Engineer: The site on this target, an acetyltransferase from Actinomycetes, mixes small alanines and glycines with histidines and charged side chains. How does a minibinder cover those exposed patches while accommodating the polar groups between them?

The target sequence is: MSVGPARLRAMTTDSFHLHQVASARDIDAHVRQALLECWVDVTNDGGAAGFPLPPIGTQQAAPALDTIIEGLAPHTSRLLTAWDGSELVGWLHLRRDSSPLTAHWGTVHHVQTHPSMRGRGIGAALTAHAHHVAAHEMGLEQLHLAARAGAGLETFYARLGWREIGRWPGALRLAPGDDRDEILMLLHL

The starting binder is: SREERRAFLEARIEELLEKVQEVEKEAIKESGGIDSYDTWSPEQKKADQGYLAEIRKAYRELAAL

Predicted structure:
């Protein structure tokens, strides 16, 4: 069962289109490689994309990505992607927890916009689309995420309606002597 | 028709996202390249929030089809 909403049309030469993937069988080698390269580029540019020790290569990212791909399913796990022509310019992972106690909410992971596409509204577009998919396609009532302090992510998510509900001081070790707060954010859908 | 309404709403969301993109580009240019929402003017934040609210409304209408 593959689910993909109608792709939003390109609006200008700076336009991008949004897509989603809910099954491993819909990810070919080109898309897989694009996801890997985006993740590597974002991580190596200092982005908060989930790997602690840059620089990384595609071989370090591949096992984590393949685990995500293998777990894709329409009701529990989807990738949302943004494309400028044939170039992947951002993606995120939206999932529901496996526990029935927590099945009413989901989590957003690995939100990334390619560094070359800064200031083009891709992050806002991906996040707004994720809210729609979560609420209206997956039936979720809440979304949770954890944001790394120090890069303005909490104000970006607040702009999109998320609220900070707490912090773990120094929870994320990026390097020896470089600990960052982990900021817990909540969105009611 | 339902198909025509869906196409209208999808196009409207694309237009509103373009407006959000335009506000963001202008805000970054006016701050000298700083990519931080905290540096946006009250007018820019108001416009941005208006467009985002319309996007949320359009998505709700799309879901109701």

Analyst: It presents two helices and the loop joining them. The structures and outcomes here all come from computation, and none has been measured.

Engineer: The binder's loop residue Trp40 rests against the target's Arg159. With methionine in place of Trp40, does the binder hold the target more tightly or less?

Analyst: Far less tightly, by prediction, and the mutant has no reliable placement on the target. A flexible methionine probably cannot replace the flat aromatic face that tryptophan offers arginine.

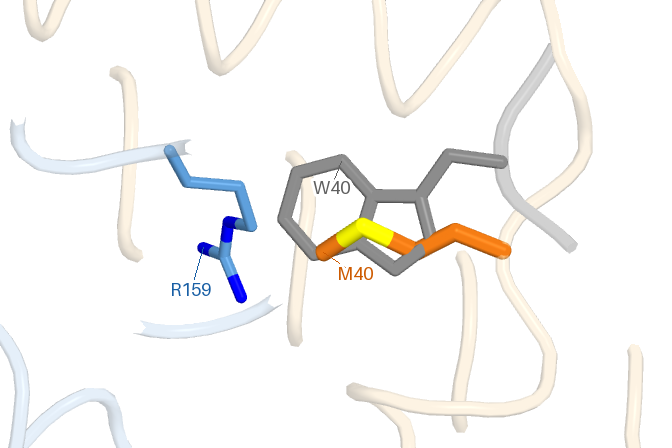
Methionine in place of Trp40 near the target's Arg159, with the old side chain gray, the new one orange and target residues blue. Dashes in these pictures mark polar contacts in a single prediction; the text goes by what most predictions agree on, which may be fewer bonds.

Engineer: Ala63, in the binder's second helix, touches the target's His136. Which way does affinity move with histidine in place of Ala63?

Analyst: Predicted affinity falls steeply, and the binding arrangement becomes uncertain. There may be too little room for a ring there.

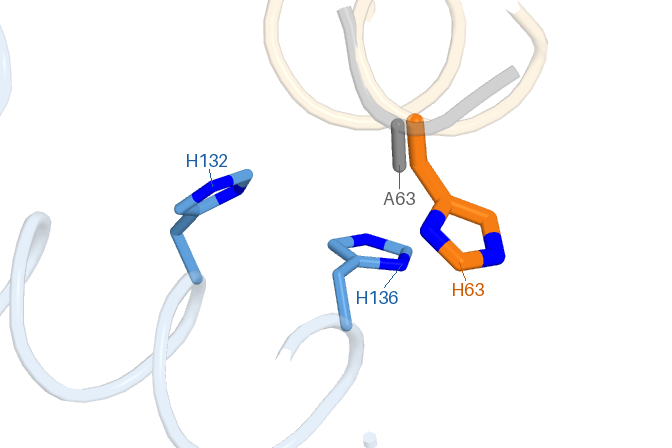
Histidine in place of Ala63, with the target's His132 and His136.

Engineer: Glu10, in the binder's first helix, only grazes the target's Leu8. Would alanine in place of Glu10 change binding?

Analyst: Yes, it is predicted to be much weaker, with no dependable complex. So faint a contact does not explain the loss.

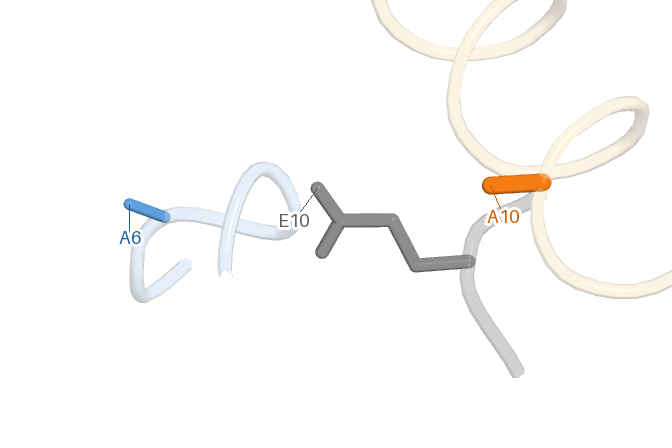
Alanine in place of Glu10, with the target's Ala6.

Engineer: The binder's Val20, also in the first helix, lightly touches the target's Ala124 and Arg159. Would tyrosine in place of Val20 improve our design?

Analyst: No, it is a large predicted setback, leaving the binder's position unresolved. Tyrosine may be too bulky for the space between the two proteins.

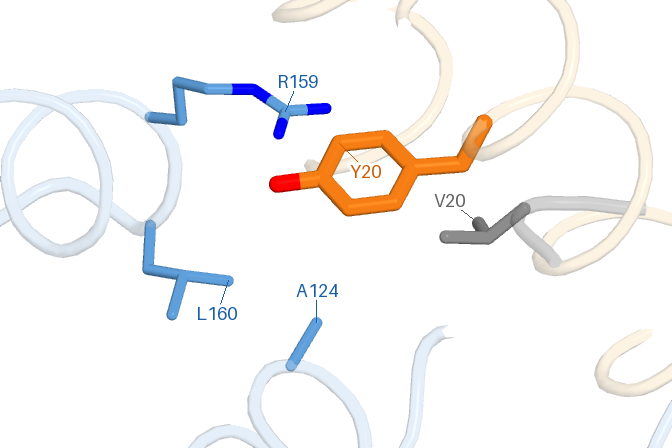
Tyrosine in place of Val20, with the target's Ala124, Arg159 and Leu160.

Engineer: Leu62, in the binder's second helix, has no consistent contact with the target. What is the verdict on tyrosine in place of Leu62?

Analyst: Strongly detrimental in the prediction, with no trustworthy fit. The interface contacts offer no reason, though the binder's own packing might suffer.

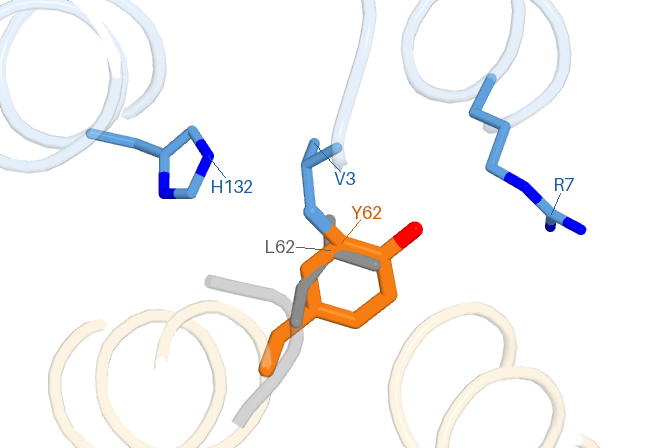
Tyrosine in place of Leu62, with the target's Val3, Arg7 and His132.

Engineer: Glu18, in the binder's first helix, lies against the target's Met11. Is tryptophan in place of Glu18 likely to make the binder stickier?

Analyst: Yes, it is predicted to be stickier, and this mutant becomes the working design. The tryptophan makes no lasting contact with the target, so the contacts leave the gain unexplained.

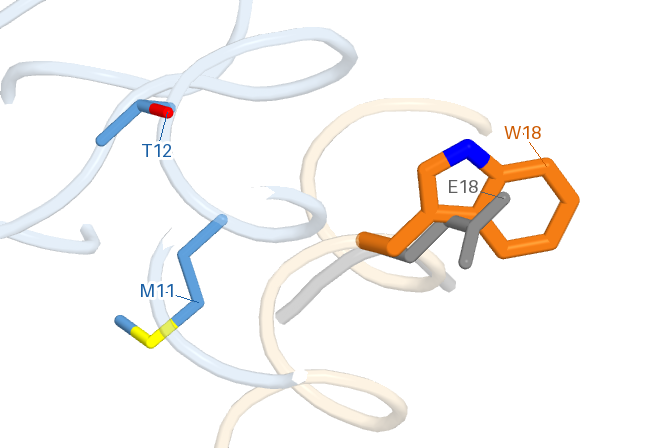
Tryptophan in place of Glu18, with the target's Met11 and Thr12.

Engineer: Farther along that helix, the binder's Lys25 leans on the target's Arg120. How does the mutant with aspartate in place of Lys25 compare with the working design?

Analyst: Predicted binding is far worse, with no settled arrangement. An acid near arginine sounds attractive, but aspartate lacks lysine's reach and is less favorable in a helix, and either could matter.

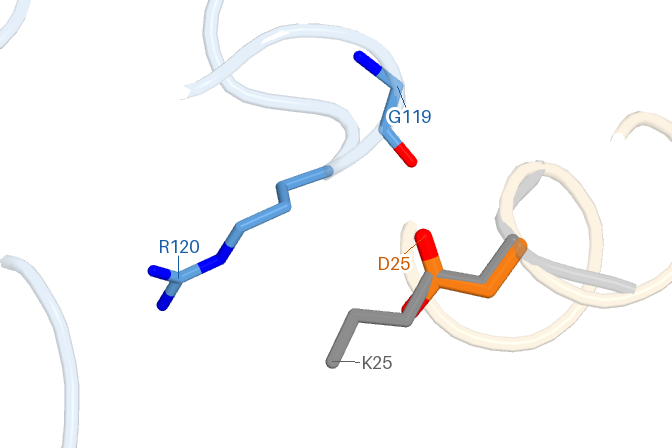
Aspartate in place of Lys25, overlaid on the earlier design's pose, with the target's Gly119 and Arg120.

Engineer: The binder's loop residue Tyr37 covers the target's Thr155 and Arg159. Where does affinity go with serine in place of Tyr37?

Analyst: Sharply downward in the prediction, and the placement is unreliable. Serine keeps a hydroxyl but loses the ring, which probably supplies the useful contact surface.

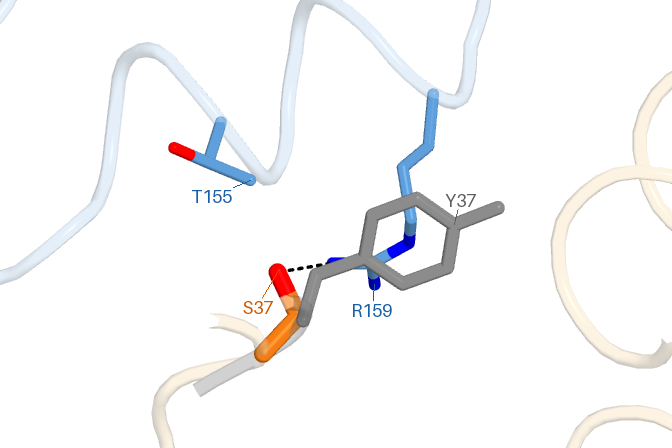
Serine in place of Tyr37, with the target's Thr155 and Arg159.

Engineer: Gln49, in the binder's second helix, hydrogen-bonds to the backbone of the target's Arg159. Would the binder behave differently with tyrosine in place of Gln49?

Analyst: Yes, it is expected to bind much more weakly, and no convincing complex emerges. A long, rigid tyrosine probably cannot reproduce the geometry of the amide's hydrogen bond.

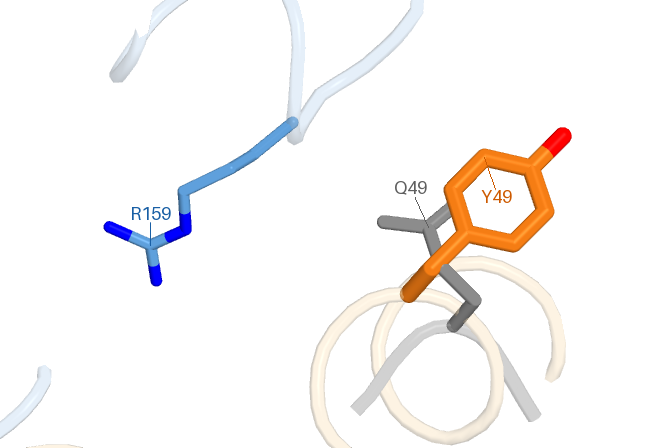
Tyrosine in place of Gln49, with the target's Arg159.

Engineer: In the working design, the binder's first-helix Glu14 only brushes the target's Met11. Would tyrosine in place of Glu14 be a step forward?

Analyst: Yes, it is a predicted improvement, and it joins Trp18 in the working design. Tyr14 rests on the target's His17 and hydrogen-bonds to the backbone of Leu18, plausibly anchoring the helix to that strand. The target's Asp14 also gains a contact with the binder's Gln21 and a salt bridge with Lys25, although it now sits near the like-charged Glu22.

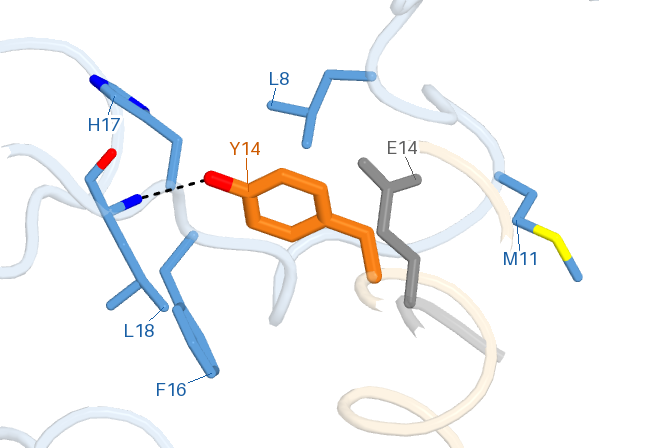
Tyrosine in place of Glu14, with the target's Met11, Phe16, His17 and Leu18.

Engineer: The binder's Ala63 still meets the target's His136. What is the verdict on histidine in place of Ala63 in this background?

Analyst: It is predicted to be highly detrimental, again without a reliable fit. The same result in both backgrounds suggests a local problem, perhaps crowding.

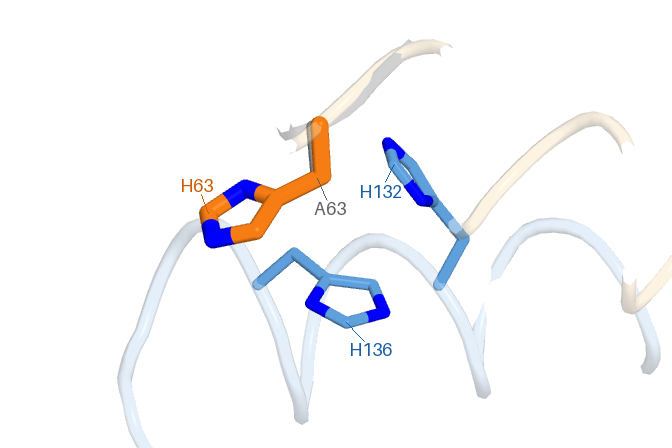
Histidine in place of Ala63 in the Tyr14 and Trp18 background, with the target's His132 and His136.

Engineer: The binder's Tyr14 engages the target's His17 and the Leu18 backbone. Is arginine in place of Tyr14 likely to be stickier?

Analyst: No, the prediction is far less sticky. Arg14 merely skims the target's Met11. The binder's Gln21 picks up the target's Phe16, but both Gln21 and Lys25 lose their hold on Asp14. Since neither glutamate nor arginine engages the strand, tyrosine's ring and hydroxyl seem to suit it better than either charge.

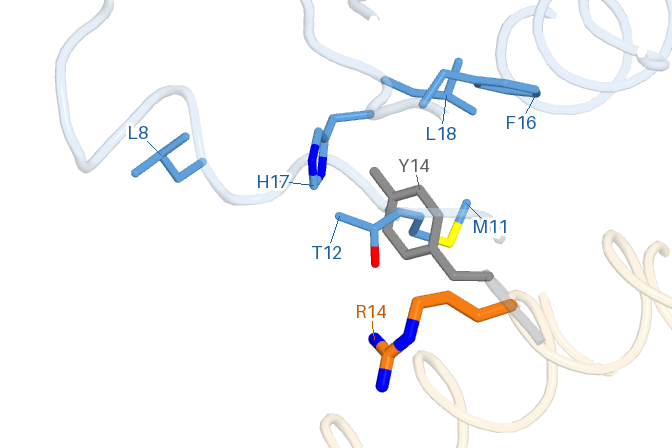
Arginine in place of Tyr14, with the target's Met11, Phe16, His17 and Leu18.

Engineer: The binder's Lys25 now pairs with the target's Asp14 and also touches Arg120. Does glutamate in place of Lys25 strengthen or weaken the binder's grip?

Analyst: It weakens it greatly, as modelled, with the arrangement left in doubt. Reversing the charge removes the salt bridge and may repel Asp14. Aspartate also fares badly before that bridge appears, so lysine's long hydrocarbon stem may count too.

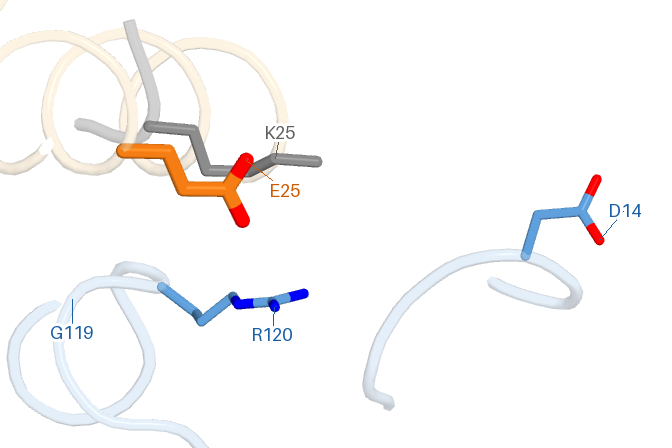
Glutamate in place of Lys25, with the target's Asp14, Gly119 and Arg120.

Engineer: Leu17, in the binder's first helix, sits on the target's Ala125. Which way does affinity move with glutamine in place of Leu17?

Analyst: Computed affinity drops a long way, and no position is dependable. An amide against alanine's methyl group probably gives up water without finding a hydrogen-bond partner.

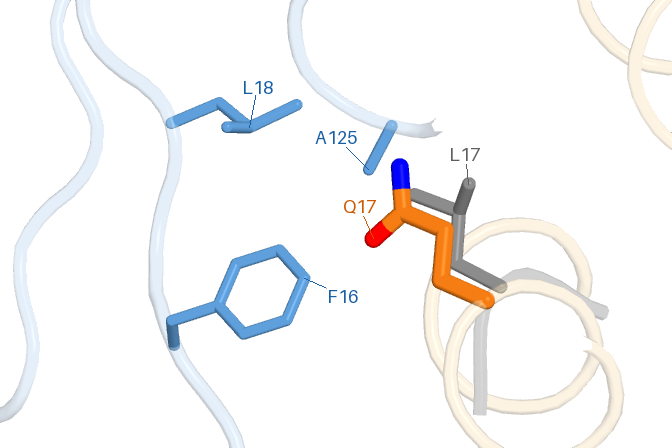
Glutamine in place of Leu17, with the target's Phe16, Leu18 and Ala125.

Engineer: Tyr59, in the binder's second helix, lies against the target's His129 and His132. Would isoleucine in place of Tyr59 make any difference?

Analyst: Yes, predicted binding is far weaker, and the fit is uncertain. A short, branched side chain probably cannot span both histidines as an aromatic ring can.

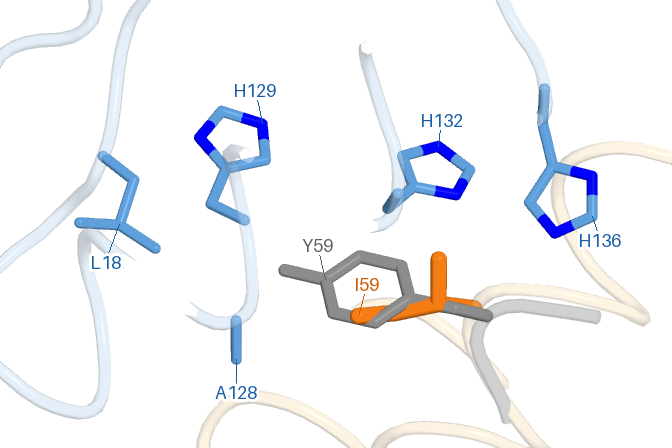
Isoleucine in place of Tyr59, overlaid on the earlier design's pose, with the target's His129, His132 and His136.

Engineer: Next door, the binder's Arg60 just reaches the target's His136. Would leucine in place of Arg60 improve on the working design?

Analyst: No, the prediction is a major setback, with no credible placement. That marginal contact does little to explain it.

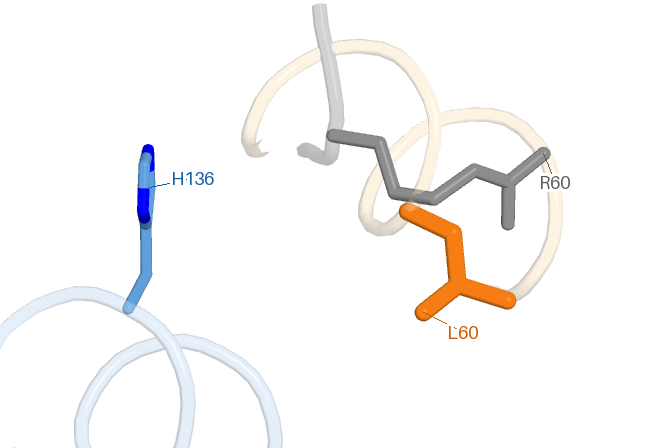
Leucine in place of Arg60, with the target's His136.

Engineer: Gln21, in the binder's first helix, touches the target's Asp14 and Arg120 and hydrogen-bonds to both backbones. What is the verdict on alanine in place of Gln21?

Analyst: Strongly beneficial by prediction, and it enters the working design. Ala21 makes only light contact with the target's Phe16, Gly119, Arg120 and Gly121. However, the binder's Trp18 now rests against the target's Ser15 and Phe16 and hydrogen-bonds to the Phe16 backbone. The smaller side chain may let the surfaces settle together, outweighing the lost hydrogen bonds.

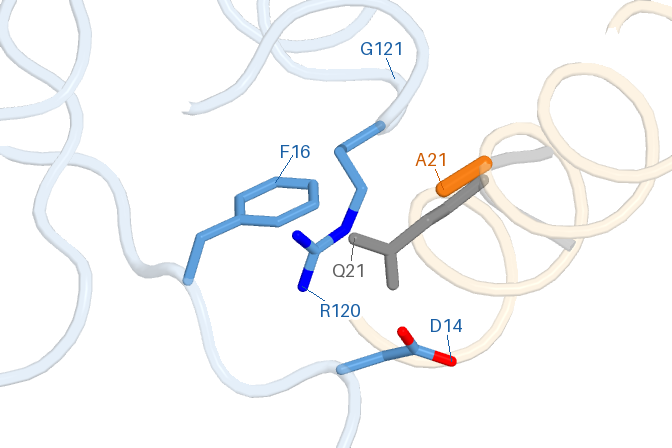
Alanine in place of Gln21, with the target's Asp14, Phe16, Arg120 and Gly121.

Engineer: The binder's Trp40 still lies on the target's Arg159. Is valine in place of Trp40 likely to make it stickier?

Analyst: No, it is expected to be far less sticky, and the complex is poorly defined. As with methionine, hydrophobicity alone seems a poor substitute for the broad ring.

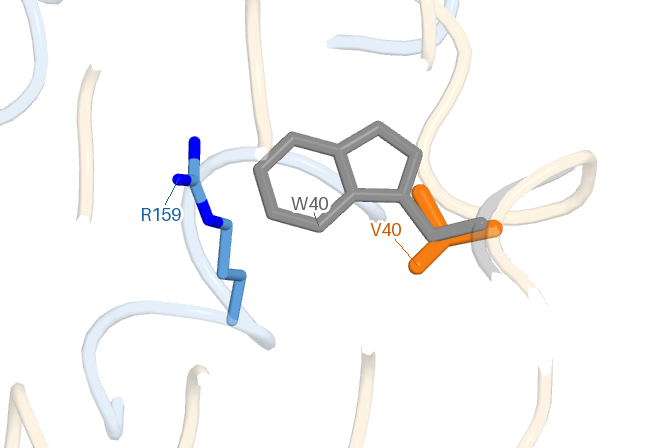
Valine in place of Trp40, with the target's Arg159.

Engineer: Which design comes out best overall?

Analyst: The one with tyrosine in place of Glu14, tryptophan in place of Glu18 and alanine in place of Gln21. It is predicted to bind far better than the starting binder, with a confidently modelled interface.

Its sequence is: SREERRAFLEARIYELLWKVAEVEKEAIKESGGIDSYDTWSPEQKKADQGYLAEIRKAYRELAAL

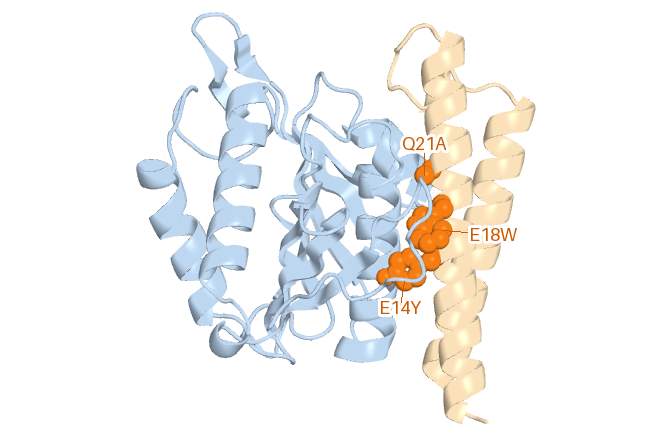
The whole final complex, with the target pale blue, the binder pale orange and the side chains that differ from the start as orange spheres.

Engineer: So what does this target want from a binder?

Analyst: On the binder's first helix, the predictions favor aromatic Tyr14 and Trp18 along the target's stretch from Ser15 to Leu18, with a small Ala21 nearby. They also favor nonpolar Leu17 on the target's Ala125 and a long, positive Lys25 beside its Asp14.

Around the target's Arg159, they favor the rings of the binder's Tyr37 and Trp40 and the amide of Gln49. The binder's Glu24 and Asp48 form salt bridges with that arginine, while Ile28 touches the target's Gly119 and Leu52 its Leu160, though no mutant tests these. Against the target's helical histidines, the preference is for aromatic Tyr59 and small Ala63.

The predictions argue against acids at binder position 25, a charge at 14, an amide at 17, bulky rings at 20, 49 or 63, and removing the rings at 37, 40 or 59. They also favor keeping Glu10, Arg60 and Leu62, since a residue with little target contact is not necessarily free to change.